# Reading the interface between a minibinder and TsaB

Target sequence: MLLAIDTSTRYAGVALVNEDRVVASHAWHATYNHTAELMPAVVNILEHSGLSASELDGVAVALGPGGFSALRVGISAAKGLSLVAKKPIIGVGTLDLEAHPYLHTGVQVCALIEAGREECATVLFGPGGVRTREDRVCTAVELMAEIKGPAIFCGEGVMAWQDHITGAKGADAQIIRPVPAARVWTLAVLGQEKLMAGETDDLASLQPEYLRMPSIGVRKQRGRLLQGRRPIPKPARRPAR

Starting binder sequence: MRVVRRYVFQVGDIDVTIDIFDNGQADINLEASDGRFSVVIIAGIDPDNPDDMARLARVARQDIDLYQKNRQ

Backbone model:
Amino acid sequence: MLLAIDTSTRYAGVALVNEDRVVASHAWHATYNHTAELMPAVVNILEHSGLSASELDGVAVALGPGGFSALRVGISAAKGLSLVAKKPIIGVGTLDLEAHPYLHTGVQVCALIEAGREECATVLFGPGGVRTREDRVCTAVELMAEIKGPAIFCGEGVMAWQDHITGAKGADAQIIRPVPAARVWTLAVLGQEKLMAGETDDLASLQPEYLRMPSIGVRKQRGRLLQGRRPIPKPARRPAR
Amino acid sequence: MRVVRRYVFQVGDIDVTIDIFDNGQADINLEASDGRFSVVIIAGIDPDNPDDMARLARVARQDIDLYQKNRQ
């Protein structure tokens, strides 16, 4: 029995999987502190299934990219459950979760998640379902210039960019709007596969993927707009899986 | 899979839809006027089994209560 936790965005979710079957899930639109919402949902889904946390065989968690504070809540909860249960933890990139349902289609896949004003975190997979470009923050213009030929566009970011994508790509774009429960469901399935394969993560080193660091101390001028952000060290990234 | 039972009602401004499918999956969908949603999916619900229906009702109550609390 594996518990999956996804707090990457305001589309939050938890799921339980037994062997190869998802037995329960809860997806919701988070609008308050994820801390206040996540653990009651975990408790409820375990109770719905007649399980205690000690009966889990593993915990899977979405690593991002996504909301900074929200990711920490989900990952901290997953680490706490893994530690107390003395069971494995499994991290999966959030863009990989968004793309996964479409990787079998024979068409290149671009997954998108909003990353702030006017930008998305994005990943590319080729028609063979293999990653061709790593997670990166970009603008719609940059992304449209990068992608050639027919492509599937998926993930929450399509909701913000569908007009840009349609305008630039026309019939070459297939836009798939997210289904709220789909990401945590995918995490449960992939997490269970990884658990059964012994592909688990080190609890101490597991961390969120942050593709963009906040600006730090660049200026605090009197409302003046900043030109040219200074580069800052990227957070450590999980290897591609 | 097909819906074999559907329950539709409101709690305050919350629209509640509960679907039971022929494969024993049950979906509890909540949506309020503020556009917030909640979807709970559970397995193992036989609509002709009173214990399963009692479990579904308890799950639905808990989900509605949590949804209302999170909106306050």
């Amino acid at each position: 029995m594996l518990l999956a936790i996804d707090t990457s965005t305001r589309y939050a979710g938890v799921a339980l999987v037994n062997e190869d079957r998802v037995v329960a899930s809860h997806a919701w639109h988070a609008t308050y502190n994820h801390t206040a919402e996540l653990m009651p949902a975990v408790v409820n889904i375990l109770e719905h299934s007649g399980l205690s946390a000690s009966e889990l065989d593993g915990v899977a968690v979405a690593l991002g990219p996504g909301g900074f504070s929200a990711l920490r809540v989900g990952i901290s909860a997953a680490k706490g459950l893994s530690l107390v249960a003395k069971k494995p933890i499994i991290g999966v990139g959030t863009l990989d979760l968004e793309a996964h349902p479409y990787l079998h289609t024979g068409v290149q896949v671009c997954a998108l998640i909003e990353a702030g004003r006017e930008e998305c975190a994005t990943v590319l997979f080729g028609p063979g379902g293999v990653r061709t470009r790593e997670d990166r923050v970009c603008t719609a213009v940059e992304l449209m210039a990068e992608i050639k030929g027919p492509a599937i566009f998926c993930g929450e970011g399509v909701m913000a960019w569908q007009d840009h994508i349609t305008g630039a790509k026309g019939a070459d774009a297939q836009i798939i709007r997210p289904v709220p429960a789909a990401r945590v469901w995918t995490l449960a399935v992939l997490g269970q596969e990884k658990l059964m394969a012994g592909e688990t993560d080190d609890l101490a080193s597991l961390q969120p993927e942050y593709l963009r660091m906040p600006s730090i101390g660049v200026r605090k001028q009197r409302g003046r707009l900043l030109q040219g952000r200074r580069p800052i060290p990227k957070p450590a990234r999980r290897p591609a899986r | 899979m097909r819906v074999v039972r559907r329950y539709v009602f409101q709690v305050g401004d919350i629209d509640v839809t509960i679907d039971i499918f022929d494969n024993g999956q049950a979906d509890i969908n909540l949506e309020a006027s503020d556009g917030r949603f909640s979807v709970v999916i559970i397995a193992g619900i036989d609509p002709d089994n009173p214990d399963d229906m009692a479990r579904l009702a308890r799950v639905a109550r808990q989900d509605i209560d949590l949804y209302q609390k999170n909106r306050q």

The target is TsaB from Chloroflexota, the dimerization subunit of the tRNA threonylcarbamoyltransferase complex, and the binder is a 72-residue miniprotein. Every structure and binding effect described here is computed, not measured.

The site has two parts. In one, the binder's fourth strand pairs with a target strand: binder Phe37, Val39, Ile41 and Ala43 form backbone hydrogen bonds with target His29, Ala27, Ser25 and Val23, respectively. Binder Phe37 also nestles among target Tyr11, Trp28, His29 and Pro180. In the other, the binder's helix lies along a target helix, meeting its Glu37, Pro40 and His48.

Each round edits the best design so far, called the parent, and is judged against it.

## Round 1: Q72Y

Replacing the binder's last residue, Gln72, with tyrosine is computed to be unfavorable. The glutamine sits in a loop and makes no lasting contact with the target, and the variant cannot be placed reliably. The contacts do not explain the loss, and the edit is dropped.

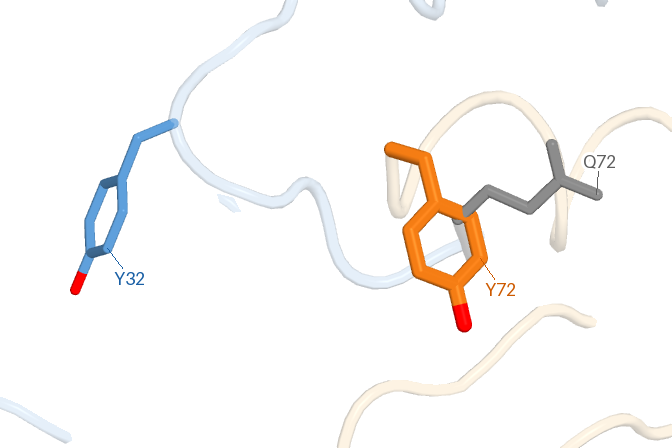
Q72Y near target Tyr32, with the old side chain in gray, the new one in orange and the target in blue. Each close-up shows one of several predicted models, with close polar atoms joined by dashes; some don't hold up in repeat predictions, and the text doesn't count them.

## Round 2: R36D/D63E

With R36D on the binder's pairing strand and D63E on its helix, the modelled interaction gets much weaker. In the parent, Arg36 rests against target Thr31, while Asp63 only grazes target Asn44 and His48. One edit reverses a charge and the other lengthens an acidic side chain. No dependable binding arrangement emerges, and either edit could be responsible. Neither is kept.

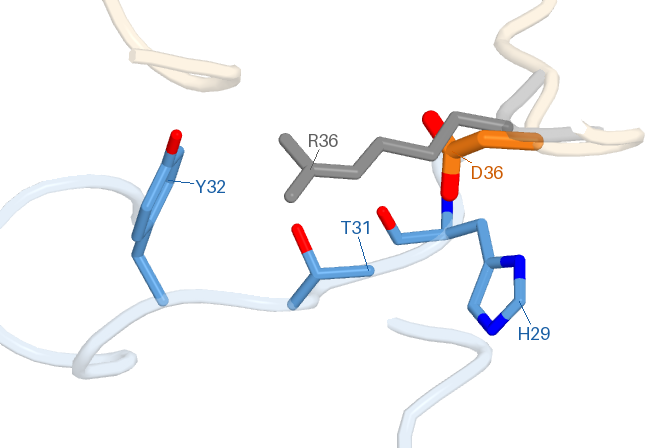
R36D, with the variant superimposed on the parent's pose, beside target His29, Thr31 and Tyr32.

## Round 3: V40Q/A43V

The double edit V40Q/A43V is computed to be strongly unfavorable. Both positions lie on the binder's pairing strand, where Val40 leans on target His26 and Ala43 lies against target Val23. Glutamine replaces a compact, strand-favoring side chain with a flexible polar one, while valine adds bulk at position 43. The variant's placement is uncertain, so the two effects cannot be separated. The parent stays.

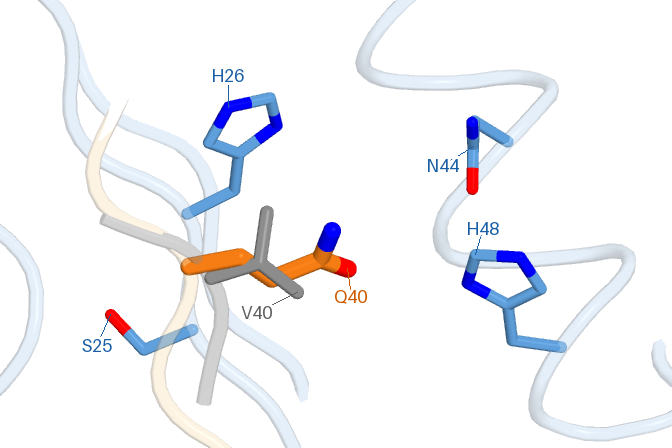
V40Q with target Ser25, His26, Asn44 and His48.

## Round 4: A43W

Tryptophan in place of binder Ala43 makes the modelled interaction much weaker. Alanine allows both a backbone hydrogen bond and close packing with target Val23, whereas the variant finds no convincing position on the target. A large indole may simply not fit where the strands come together. Alanine is retained.

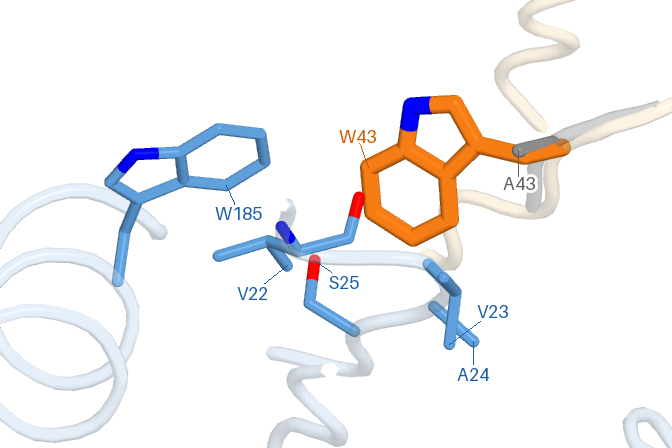
A43W, overlaid on the parent's pose, among target Val22, Val23, Ala24, Ser25 and Trp185.

## Round 5: I41N

The edit I41N, on the binder's pairing strand, is computed to be strongly favorable. Ile41 contributes a backbone hydrogen bond to target Ser25. Asn41 preserves that bond and also settles against target Trp185.

The added contact plausibly contributes, since a flat amide can lie against an aromatic ring in a way that a branched hydrocarbon may not. A tryptophan neighbor need not call for the most hydrophobic partner. This variant becomes the parent.

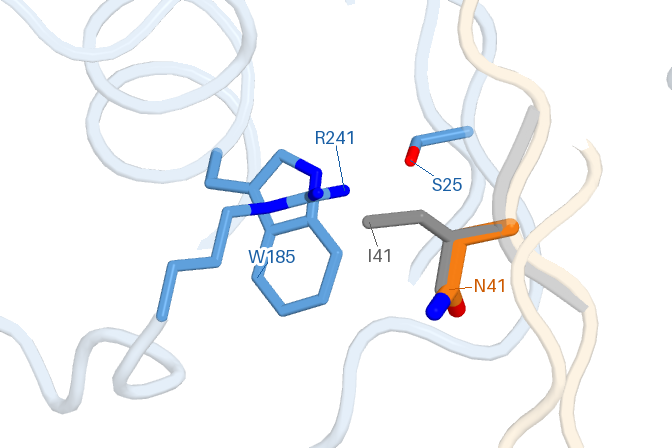
I41N with target Ser25, Trp185 and Arg241.

## Round 6: R36D

When R36D is made alone on the new parent, the modelled interaction gets much weaker. Binder Arg36 had lain against target Thr31; with aspartate, the complex is no longer predicted with confidence. Shorter reach, the negative charge or both may be at fault. This edit could therefore have been enough to cause the loss in round 2, though that does not clear D63E. Arginine stays.

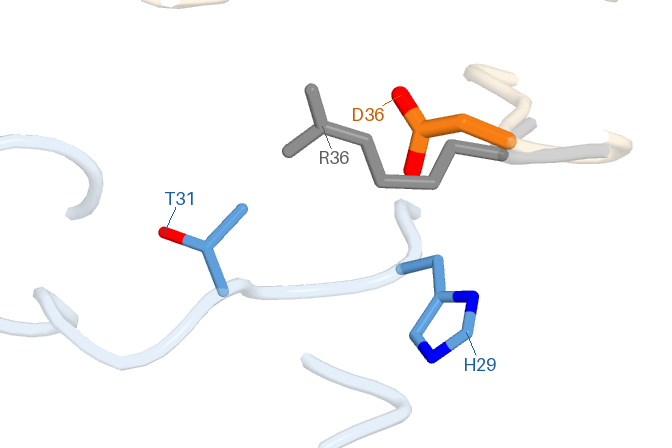
R36D, placed on the parent's pose, next to target His29 and Thr31.

## Round 7: S38R/V59A

Together, S38R and V59A are computed to be highly unfavorable. In the parent, Ser38 on the strand hydrogen-bonds to target His26, and Val59 on the helix presses against target His48. The variant has no trustworthy docked structure. Arginine may be too long to replace serine's short-range bond, and alanine offers less packing surface, but neither effect is isolated. Both edits are discarded.

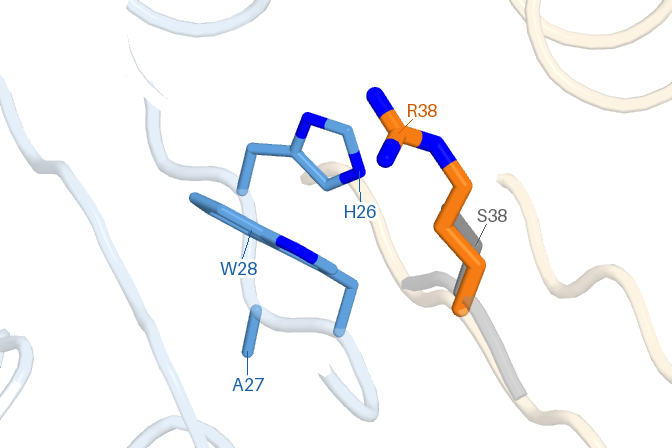
S38R, superimposed on the parent's pose, alongside target His26, Ala27 and Trp28.

## Round 8: L30M/D63Y

The modelled interaction gets much stronger with L30M/D63Y. Position 30, on the binder's third strand, has no persistent target contact as either leucine or methionine. On the binder's helix, Asp63 had only skimmed target Asn44 and His48. Tyr63 packs against both, reaches target His26, and hydrogen-bonds to target His48 and the backbone of target Ile45.

Elsewhere, binder Val39 gains packing against target Ala27, while binder Arg55 and Gln62 give up their hydrogen bonds to target His48. Tyrosine is the likelier source of the gain, because it bridges the target's strand and helix, although this pair of edits cannot establish that. Both are carried forward with I41N in the new parent.

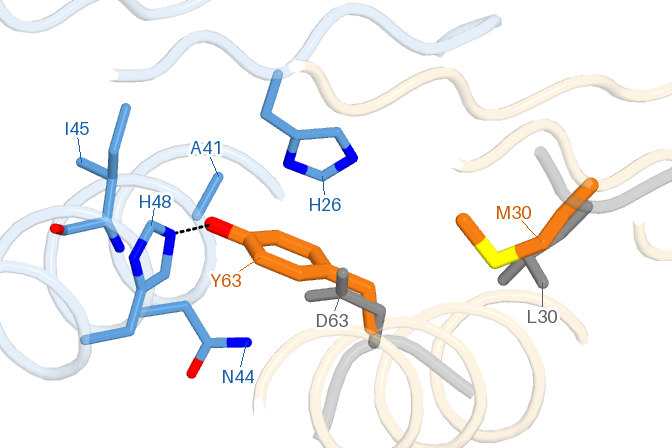
D63Y and L30M, shown with target His26, Ala41, Asn44, Ile45 and His48.

## Round 9: N41T

Changing binder Asn41 to threonine is computed to be unfavorable. Both residues make the backbone bond to target Ser25 and both touch target Trp185, so the contacts alone do not explain the difference. Threonine, like the original isoleucine, branches at its beta carbon, and that shape may suit this spot less well than asparagine's. Asn41 is kept.

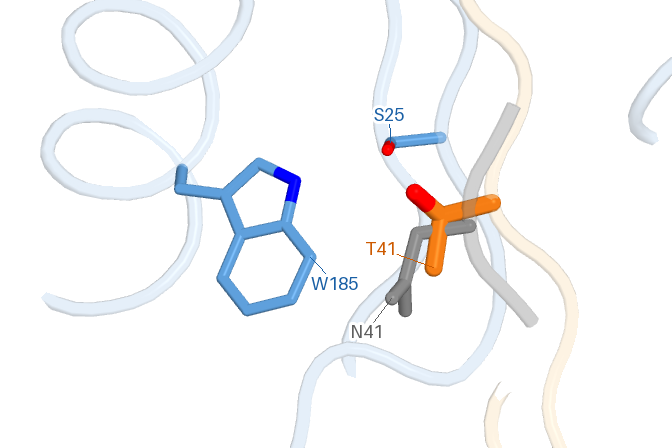
N41T beside target Ser25 and Trp185.

## Round 10: Y63D/Y67F

The helix edits Y63D/Y67F leave the modelled interaction weaker. Binder Asp63 hydrogen-bonds to target Asn44 and His48, but lacks the tyrosine's packing and its bond to the target Ile45 backbone. Binder position 67 has no stable target contact before or after.

Binder Ile42 and Gln62 now engage target His48, while binder Val39 loses its packing on target Ala27. The new contacts apparently do not make up for the ring. Since Met30 is still present, the result points toward Tyr63 as a contributor in round 8, though Y67F clouds the comparison. The parent is unchanged.

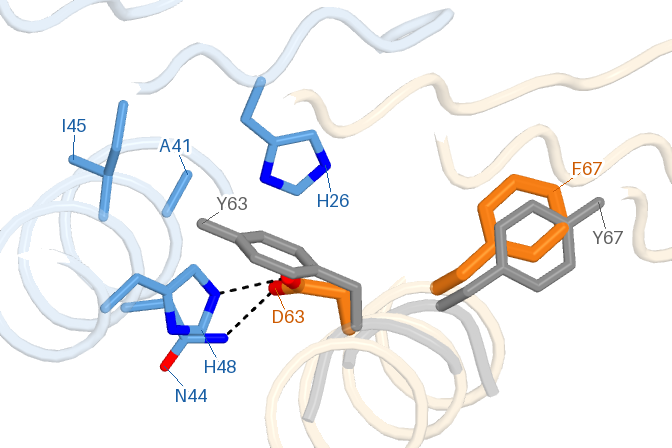
Y63D and Y67F with target His26, Ala41, Asn44, Ile45 and His48.

## Round 11: Y63L

The single edit Y63L is computed to be strongly unfavorable. Binder Leu63 merely brushes target His26 and reproduces none of the tyrosine's contacts with the target helix. Binder Gln62 regains its hydrogen bond to target His48, without rescuing the design. Hydrophobicity alone seems insufficient here, as leucine lacks tyrosine's length, flat face and hydroxyl. Tyr63 remains.

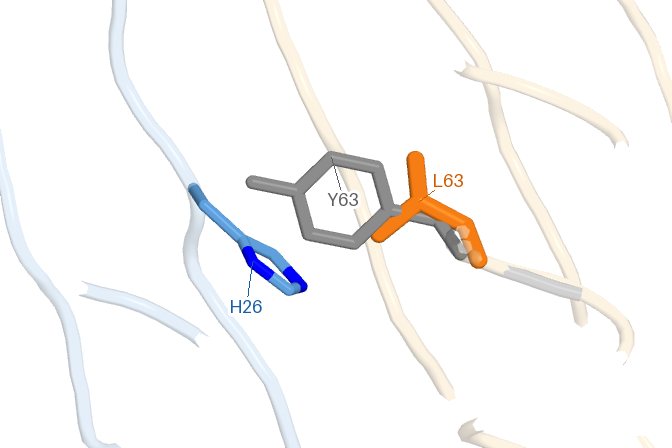
Y63L near target His26, with the parent binder overlaid on the variant's pose.

## Round 12: Y63E

With glutamate replacing binder Tyr63, the modelled interaction gets far weaker. The tyrosine had linked target His26, Asn44, Ile45 and His48, and the variant yields no reliable bound structure. Glutamate can accept hydrogen bonds but has no ring to pack. Taken with aspartate and leucine, it suggests that this position benefits from packing and hydrogen bonding in one side chain. The edit is rejected.

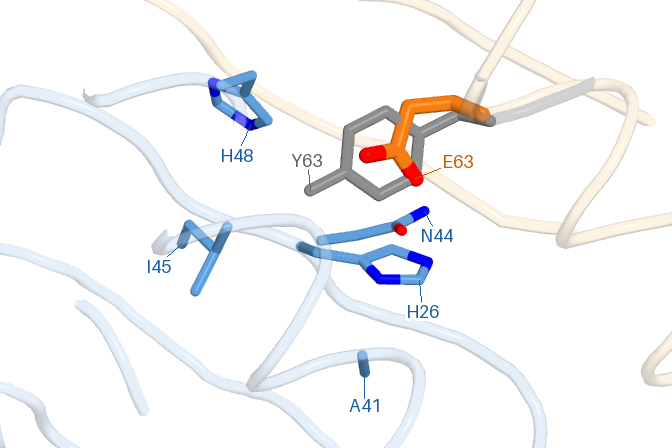
Y63E, set onto the parent's pose, among target His26, Ala41, Asn44, Ile45 and His48.

## Round 13: R36E

R36E is computed to be very unfavorable. Binder Glu36 loses the arginine's packing on target Thr31 and makes only glancing contact with target His29. Farther off, target His48 loses its hydrogen bond to binder Tyr63 and engages binder Gln62. Both acidic residues fare badly at position 36 despite their different lengths, which implicates negative charge, although the contacts reveal no repelling partner. The parent keeps Arg36.

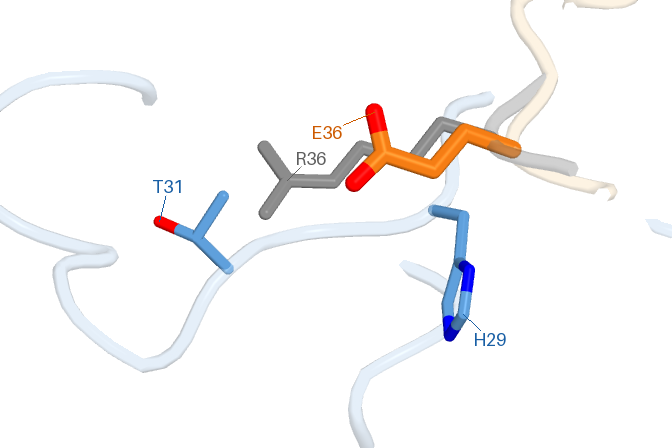
R36E with target His29 and Thr31.

## Round 14: I42Q

The modelled interaction weakens when Ile42, on the binder's pairing strand, becomes glutamine. Isoleucine lightly touches target Val23, Ala24 and His48, and glutamine keeps only the first two of these contacts. Binder Tyr63 also loses its hydrogen bonds to target His48 and the Ile45 backbone. Ile42 may thus help to hold the geometry that the tyrosine needs, despite its own slight contact. It is retained.

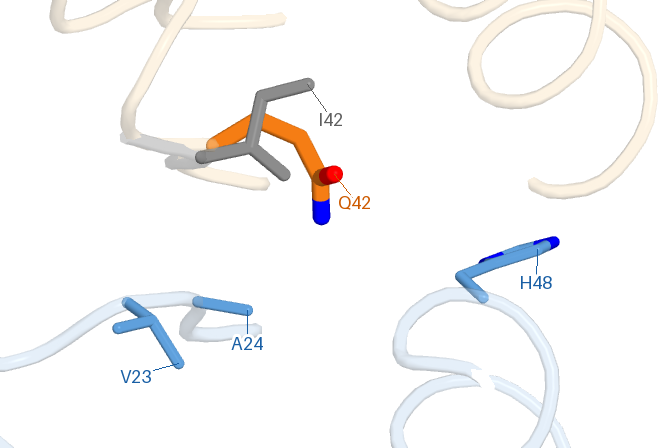
I42Q beside target Val23, Ala24 and His48.

## Round 15: R36Q/A43V

The pair R36Q/A43V is computed to be roughly neutral. Binder Gln36 rests on target Thr31 as arginine did. Binder Val43 keeps the backbone bond and packing with target Val23 and adds contact with target Arg21. Contacts also appear near the target's C-terminus: binder Gln25 and Asp27 form a hydrogen bond and a salt bridge, respectively, with target Arg238, and binder Glu31 touches target Lys234.

These additions bring no net predicted gain, and the parent stands. Unless the edits offset each other, position 36 does not require a positive charge and position 43 accepts modest bulk. That casts suspicion on V40Q in round 3, although the parent there was different.

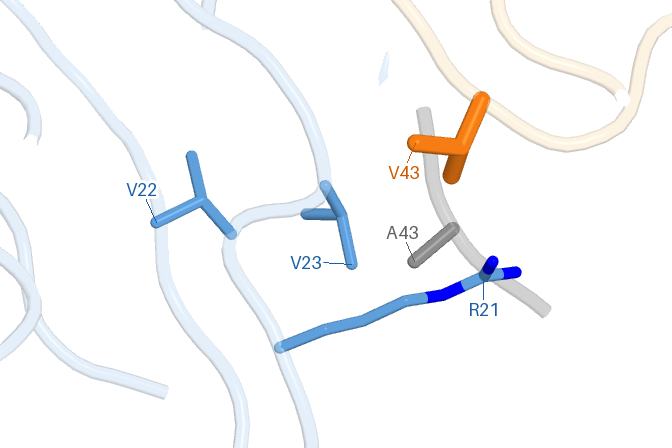
A43V with target Arg21, Val22 and Val23.

## The resulting design

The best design is the one from round 8, carrying L30M/I41N/D63Y. Its modelled interaction is much stronger than that of the starting binder, and its interface is predicted with confidence.

Final binder sequence: MRVVRRYVFQVGDIDVTIDIFDNGQADINMEASDGRFSVVNIAGIDPDNPDDMARLARVARQYIDLYQKNRQ

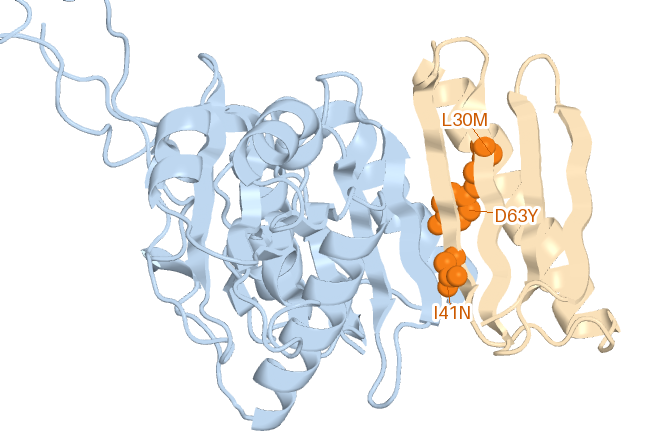
The whole final complex, with the target in pale blue, the binder in pale orange and the side chains changed by L30M/I41N/D63Y as orange spheres.

## What this target wants from a binder

The predictions favor a binder strand that pairs with the target from Val23 to His29. Along it, the best design places aromatic Phe37 against target Tyr11, Trp28 and Pro180, and compact Ser38 and Val40 against target His26, though none of these three is tested alone. Asparagine is preferred over isoleucine or threonine at binder position 41, beside target Trp185. Nonpolar isoleucine is preferred over glutamine at 42, and a small residue suits 43. Position 36 favors arginine and appears to tolerate glutamine.

On the binder's helix, the predictions favor tyrosine at 63, where one side chain can pack between the target's strand and helix and hydrogen-bond to target Ile45 and His48. Binder Val59, Leu66 and Asn70 extend the contact along the target helix.

The predictions argue against acidic residues at binder position 36, tryptophan at 43, and leucine or an acidic residue in place of Tyr63. They also disfavor Q72Y and the combinations V40Q/A43V and S38R/V59A.